# A minibinder for a bacterial DUF4926 protein

The target was a DUF4926 domain-containing protein from bacteria.

Target sequence: MHTINLTRRKGDRRKIYRNFVTAYPLSLVRNMIPELDRVILTTNIPEYGLEKGDMGTVVLVHQGGKGYEVEFITLDGETVAIVSLFAAQVRPISSREIAHARVIN

Starting binder sequence: MSELERLKAEAKALIERAKRSGSPEARALGEHFENRIRRIEAAVEEARRSGRPPWAYVGVSEAARIVVFRAMIQYLREMLQ

Folding the sequences together gives this model.
Amino acid sequence: MHTINLTRRKGDRRKIYRNFVTAYPLSLVRNMIPELDRVILTTNIPEYGLEKGDMGTVVLVHQGGKGYEVEFITLDGETVAIVSLFAAQVRPISSREIAHARVIN
Amino acid sequence: MSELERLKAEAKALIERAKRSGSPEARALGEHFENRIRRIEAAVEEARRSGRPPWAYVGVSEAARIVVFRAMIQYLREMLQ
Repeated sequence: MHTINLTRRKGDRRKIYRNFVTAYPLSLVRNMIPELDRVILTTNIPEYGLEKGDMGTVVLVHQGGKGYEVEFITLDGETVAIVSLFAAQVRPISSREIAHARVIN
Repeated sequence: MSELERLKAEAKALIERAKRSGSPEARALGEHFENRIRRIEAAVEEARRSGRPPWAYVGVSEAARIVVFRAMIQYLREMLQ
């Protein structure tokens, strides 16, 4: 069974997912970012045109918080990408952050 | 039946199997995913009821839900082998 990347129309469409599906260790939930929480990229993901500082939403927690499936969406509602990321590639939003808009290329 | 509805139905069937498993880990996963589906559906209903524009479906878009249900199915199949 193949995982499908839902992004459209950019470069090589090969999957960049990490395969997190071999186990679901419920014991690793501490410091986990909850599903539906906002996160900020800590690194660039050039194959999707995503940059450090871009905001996404966690749609699934992998392996008790070792990784996340994260949706990035334009302000007008179009999904740019849904990507599997290691925990280190995102951070939760901070209470005093102000959102900035970036035009995706 | 749409792909989204087919995937949700399959995930729910596997969740019910997991909740009846003799394995405590499988039961916990089934309960966790059941709660997750409930939260997704509540968020979709709130977005629909509010009449908000498409970005109100952030995290619960059709694309996101397809990915989530596929992942649930894969995790549950591995657990229930």

All structures and effects on binding described here are a prediction model's estimates, presumably sensible but not measured.

## The binder's loop and helix 3

The first variant combined S61E in the binder's loop with V67L in helix 3, and the calculation strongly disfavored it. In the starting design, which served as the parent, S61 hydrogen-bonded to target E71, and V67 rested against target E69 and I82. The variant could not be placed reliably on the target. A glutamate facing E71 would probably be repelled, but the bulkier leucine may also have contributed.

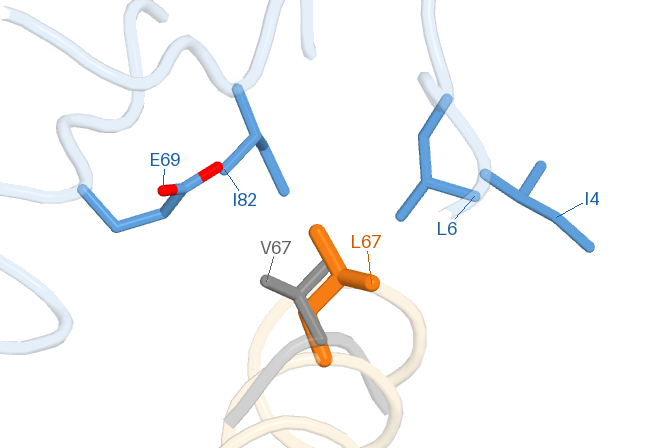
V67L laid onto the parent's pose, with the old side chain in gray, the new one in orange, and target I4, L6, E69 and I82 in blue. Only one of the repeated predictions is pictured each time, with dashes for its possible hydrogen bonds; the text follows the consensus of the predictions, so the two can differ.

Y75N, in helix 3, was far inferior to the parent by the score. The tyrosine had lain against target F20, V21 and Y24 while hydrogen-bonding to target H62, and with asparagine no dependable binding mode emerged. Asparagine can form hydrogen bonds, but it presumably lacked the reach and surface of the ring.

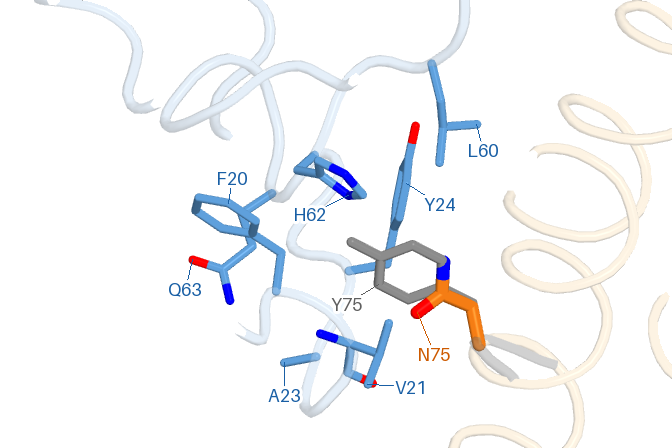
Y75N laid onto the parent's pose, near target F20, V21, Y24 and H62.

Y75V was predicted to be very harmful as well, leaving the binder's position uncertain. Valine is hydrophobic, but it is short and has no polar group to offer target H62. Nonpolar character alone was apparently insufficient.

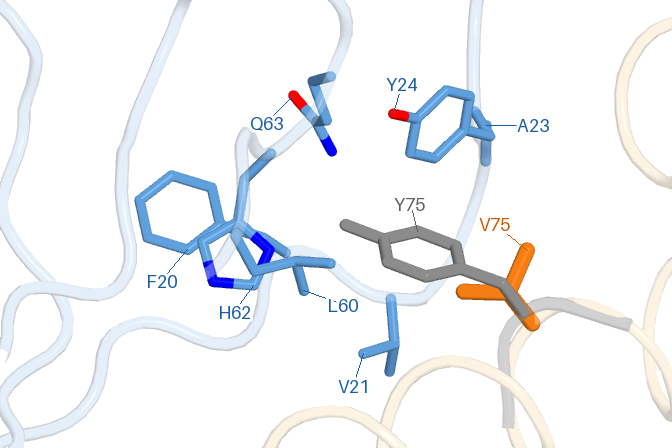
Y75V laid onto the parent's pose, beside target F20, V21, Y24 and H62.

Next came Y75F, which the calculation also strongly disfavored. Phenylalanine kept the ring and lacked only the hydroxyl, yet it too gave no trustworthy complex. Together, these substitutions suggested that this parent needed a hydrogen-bonding group held far enough out to reach target H62. Y75 was retained.

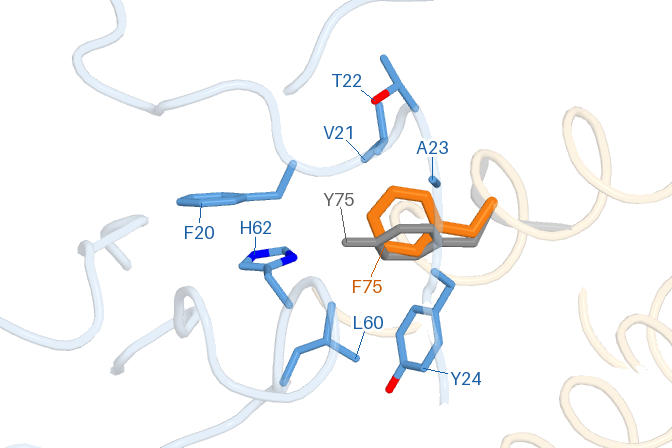
Y75F laid onto the parent's pose, with target F20, V21, Y24, L60 and H62.

## Helix 2 and the middle of the loop

Pairing H32E in helix 2 with E78H in helix 3 gave a variant that was inferior by the score. Binder H32 had leaned on target Y24 and hydrogen-bonded to it, whereas E78 had only grazed target V21 and T22. Neither replacement found a lasting partner, the binder shifted, and its Q74 lost contact with target V21. H32E gave up more direct interactions, although the mutations were not tested separately.

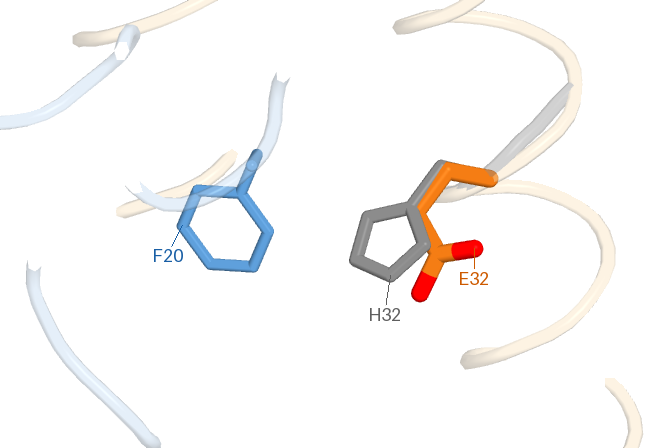
H32E and target F20, with the parent laid onto the new pose.

The loop mutations V58P and G59Y were together favored by the calculation. Binder V58 had contacted target T57 and I73, and the backbone of G59 had hydrogen-bonded to target E71. In a shifted pose, P58 met target L36 while Y59 took over the contact with I73. Proline restricts a loop, and tyrosine supplies a broad surface that glycine lacks, so either or both may have helped.

The rearrangement spread further. Binder S61 gained a backbone hydrogen bond to target E71 and a hydrogen bond to target T79. Binder H32 reached target L26 but lost its bond to target Y24, while binder R36 and A64 gave up their interactions with target V59. This variant became the parent.

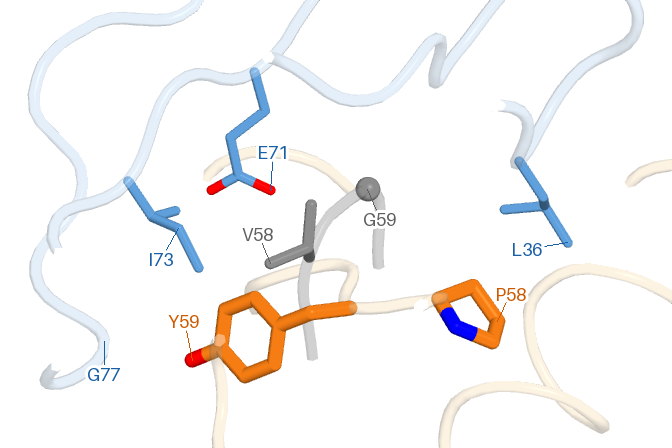
V58P and G59Y among target L36, E71, I73 and G77, with the earlier binder laid onto the new pose.

Against this new parent, Y57L in the loop with V67D in helix 3 was predicted to be harmful. Binder Y57 had lain along target L36, D37 and R38, hydrogen-bonding to the backbone of the first two and to the D37 side chain. Leucine made only a backbone hydrogen bond to R38. Binder D67 still touched target E69 and I82, but brought a negative charge close to E69. Lost tyrosine contacts and charge repulsion were both plausible causes, and neither mutation was kept.

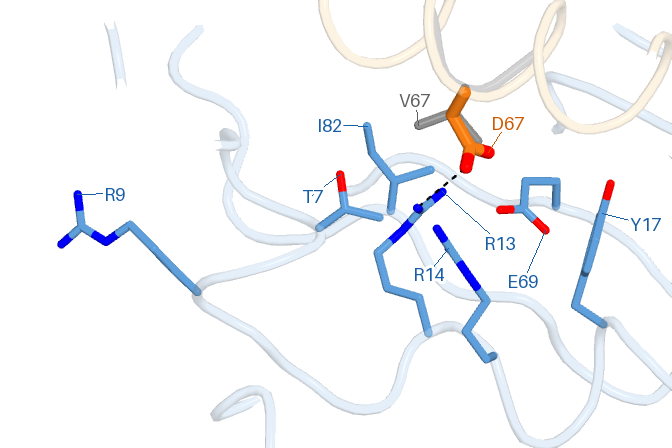
V67D with target R13, R14, Y17, E69 and I82.

R36L, in helix 2, was superior to the parent by the score. The arginine had formed a salt bridge with target E35, and leucine stayed against that residue without the charge pairing. Its neighbors took up the polar work: binder H32 hydrogen-bonded to E35, while binder R39 bonded to the E35 backbone and touched target L36. Contacts from binder H32 to target L26 and from binder A64 to target E71 disappeared. An exposed salt bridge can be worth little in water, and the new arrangement may have more than repaid its loss. R36L was carried forward into the parent.

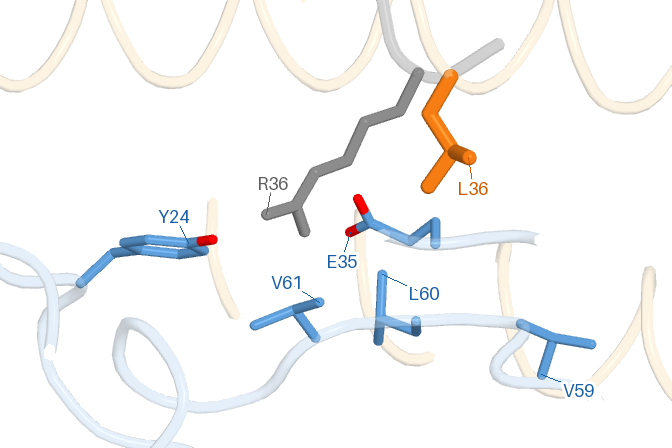
R36L beside target Y24, E35, V59 and L60.

## The start of the loop and the interface rim

W55E in the loop with A71K in helix 3 was predicted to be harmless, though no improvement. Binder W55 had touched target L75 and hydrogen-bonded to its backbone. Glutamate lost that bond but kept the contact, along with a bond from its own backbone to target R38. Where binder A71 had only brushed target L60, the longer lysine lay against both L60 and H62, and binder P54 gained contact with target I73. Gains and losses may have canceled, or each may have been small. The parent stayed unchanged.

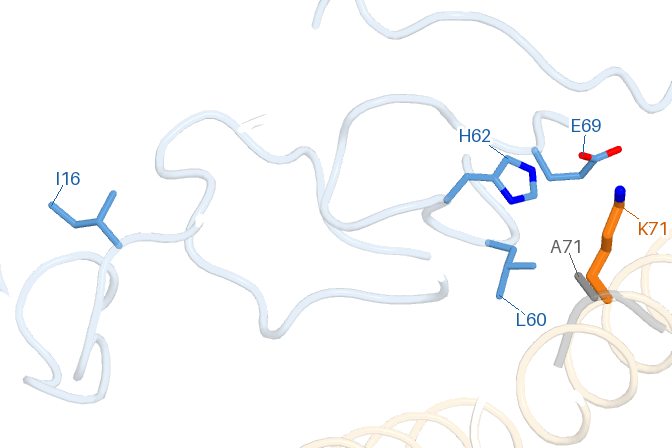
A71K with target I16, L60, H62 and E69.

When A71K was paired instead with the loop mutation A56G, the calculation showed no real preference. The pose shifted, and the lysine again reached target L60 and H62, while glycine, like alanine, merely skimmed target R38. The extra lysine contacts thus brought no evident benefit in either pairing, and the variant was set aside.

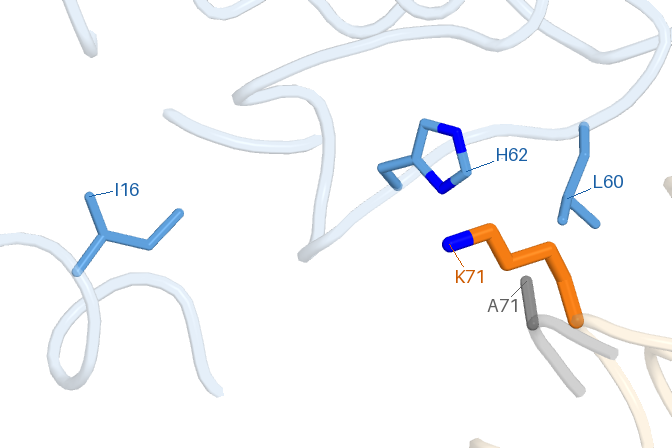
A71K near target I16, L60 and H62.

A variant carrying S50A in helix 2 and A56G was level with the parent by the score. Binder position 50 had no consistent partner as serine or alanine, and position 56 remained at the fringe of target R38. Elsewhere, binder A64 regained target E71 while binder P54 lost target G77, an exchange with no apparent net effect.

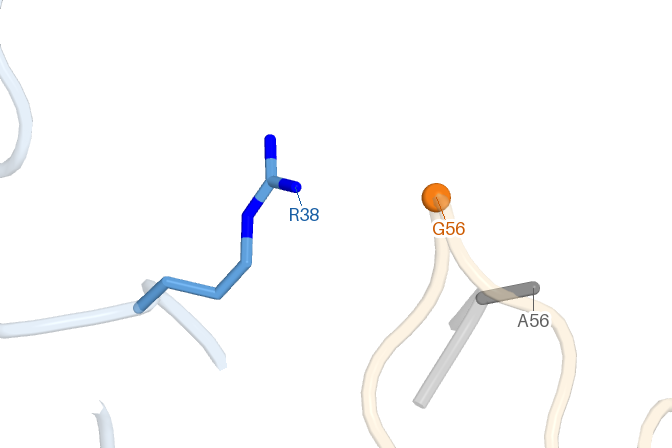
A56G and target R38, with the parent laid onto the new pose.

E25D, in helix 2, was neither favored nor disfavored. The glutamate had made no persistent contact, and the shorter aspartate only grazed target A23 and Y24. Binder H32 also returned to target L26. Keeping the same charge at a peripheral site probably changed too little to matter.

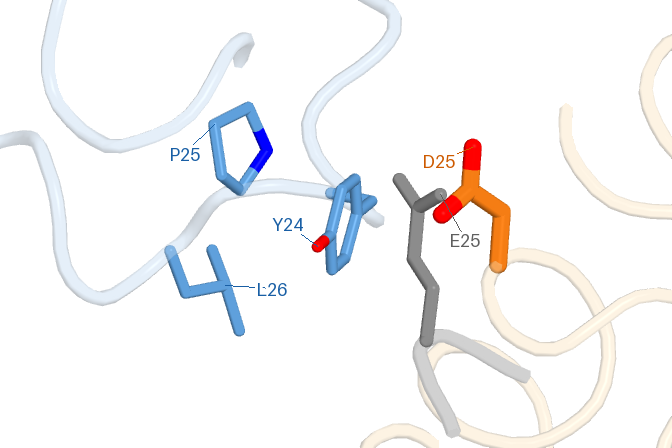
E25D near target Y24, P25 and L26.

The prediction for W55P was also neutral. Proline surrendered the tryptophan's interactions with target L75, and binder P54 lost target G77, yet the backbone hydrogen bond to target R38 survived. Tryptophan, glutamate and proline all preserved that bond, suggesting that the main chain mattered more here than the side chain.

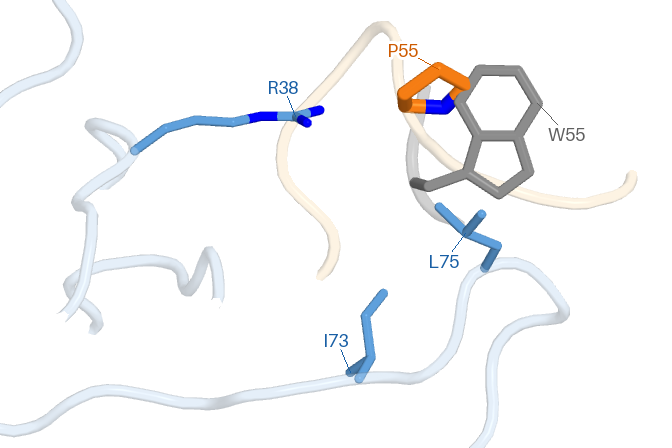
W55P with target R38, I73 and L75.

Combining P54Y and A56N in the loop left the score about where it was. Binder P54 had touched target G77, and the larger tyrosine extended to target L75 too. Asparagine lost the faint contact that alanine had made with target R38. Covering more of this target loop brought no evident reward in this combination.

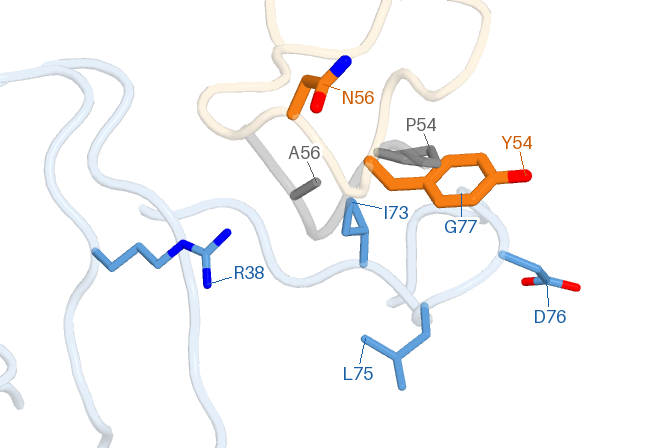
P54Y and A56N with target R38, I73, L75, D76 and G77.

On its own, A56G was predicted to be harmless but of no help. The marginal contact with target R38 persisted, and binder P54 again parted from target G77. In agreement with the paired variants, the alanine's methyl group appeared dispensable. The parent was still the design that had gained R36L.

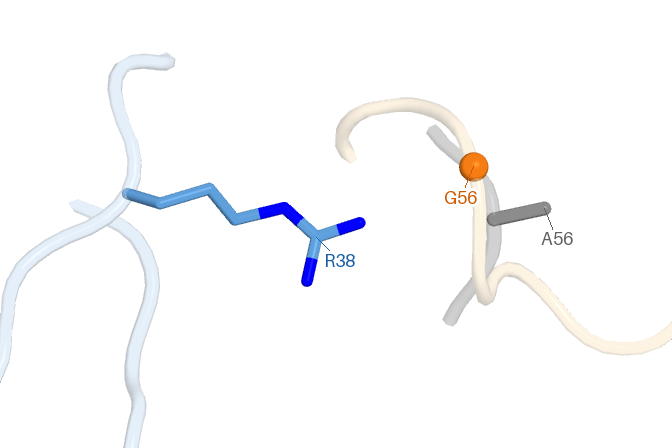
A56G beside target R38.

## The face of helix 3 and neighboring sites

P54V in the loop with R70F in helix 3 was neither superior nor inferior by the score. Valine kept the contact with target G77 and added target I73. Binder R70 had lain against target R13, placing two positive charges together, whereas phenylalanine contacted target H2. Binder A64 also touched target E71 again. Removing a like-charge pair might have been expected to help, but flexible arginines in water may repel each other only weakly.

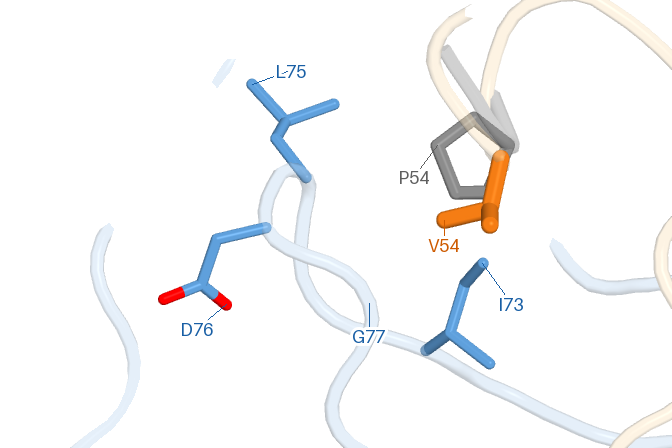
P54V with target I73, L75, D76 and G77.

The calculation strongly disfavored A64K with Q74I, both in helix 3. In the parent, A64 sat against target I82, and Q74 made only glancing contact with target R14. No reliable placement was found for the variant. A long, charged lysine may not have fitted where a methyl group met the target's strand, although an effect of Q74I could not be excluded.

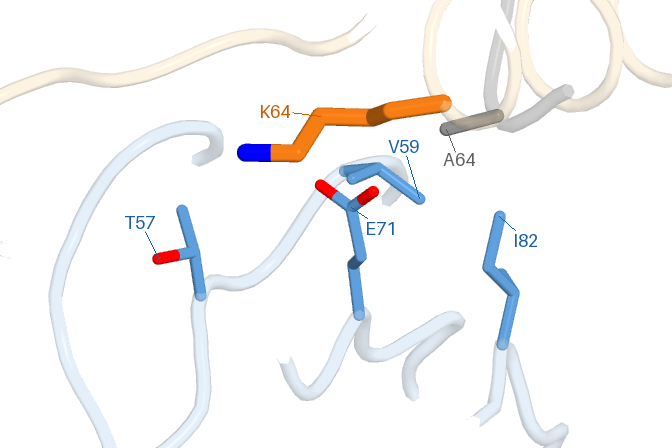
A64K among target T57, V59, E71 and I82.

R70Y made essentially no difference to the score. The tyrosine removed the like-charge contact with target R13 but found no stable partner of its own. As with phenylalanine, the result suggested that the arginine was neither an important anchor nor a serious liability.

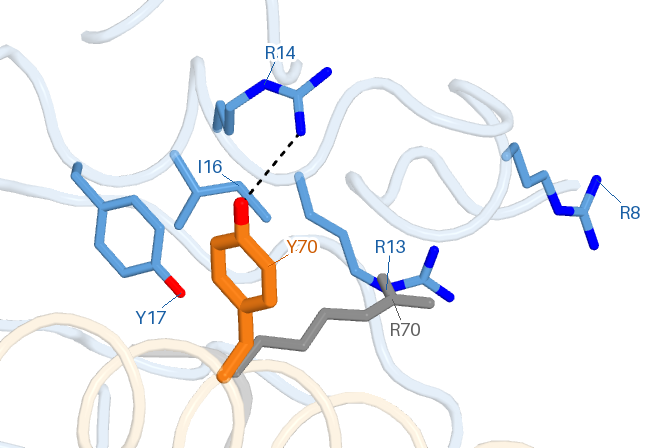
R70Y with target R8, R13, R14, I16 and Y17.

L29F in helix 2 together with Y59F in the loop was predicted to be neutral. Binder position 29 made no sustained contact with either side chain, and F59 rested on target I73 just as Y59 had. The hydroxyl at binder position 59 therefore seemed unnecessary, in sharp contrast to the earlier result at position 75. The parent was retained.

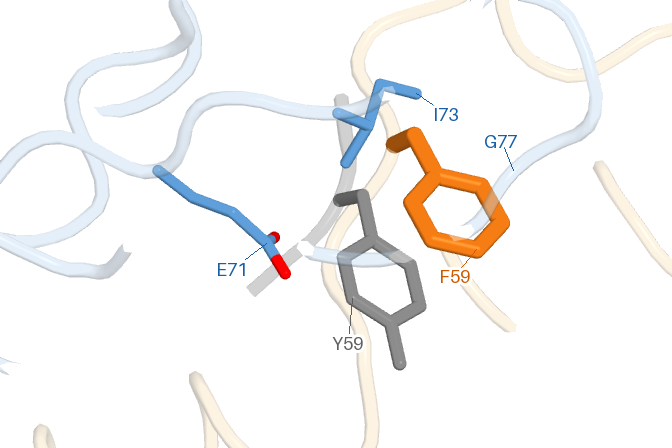
Y59F beside target E71, I73 and G77.

## The whole interface

The best design overall carried V58P, G59Y and R36L. It was far superior to the starting design by the score, and its interface was predicted with confidence.

Final binder sequence: MSELERLKAEAKALIERAKRSGSPEARALGEHFENLIRRIEAAVEEARRSGRPPWAYPYVSEAARIVVFRAMIQYLREMLQ

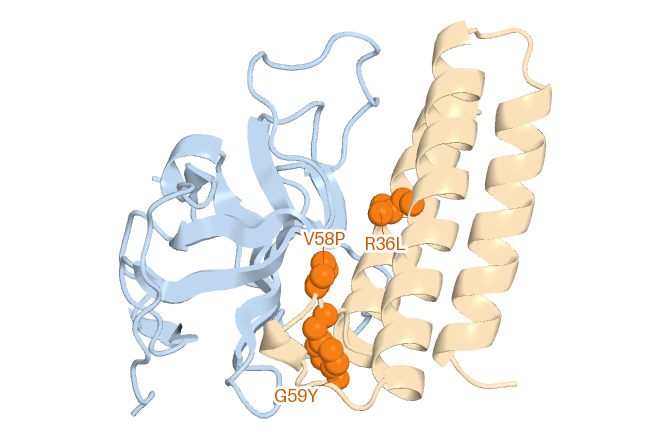
The final complex, with the target in pale blue, the binder in pale orange, and the side chains changed by R36L, V58P and G59Y as orange spheres.

The predictions favored a binder whose loop lay closely along the target's strands. That meant proline at position 58 paired with an aromatic ring at 59 against target I73, and serine at 61 hydrogen-bonding to target E71 and T79. Binder V60 covered target V59, while the backbone at binder positions 55 and 57 held target R38. On helix 2, the calculation preferred leucine to arginine at position 36, with binder H32 and R39 supplying hydrogen bonds to target E35.

On helix 3, the clearest predicted requirement was tyrosine at 75, tested in the starting design and still bonded to target H62 in the final one. Compact nonpolar residues at binder positions 64, 67 and 68 covered target V59, L60, E69 and I82. Binder positions 25, 29, 50, 54 to 56, 70 and 71 tolerated the substitutions tried, without predicted gain.

The predictions argued against replacing binder Y75, even with phenylalanine. More tentatively, since each came with a second mutation, they also argued against losing binder Y57, placing lysine at 64, or introducing acidic side chains at 32, 61 or 67, all of which faced target glutamates in the final complex.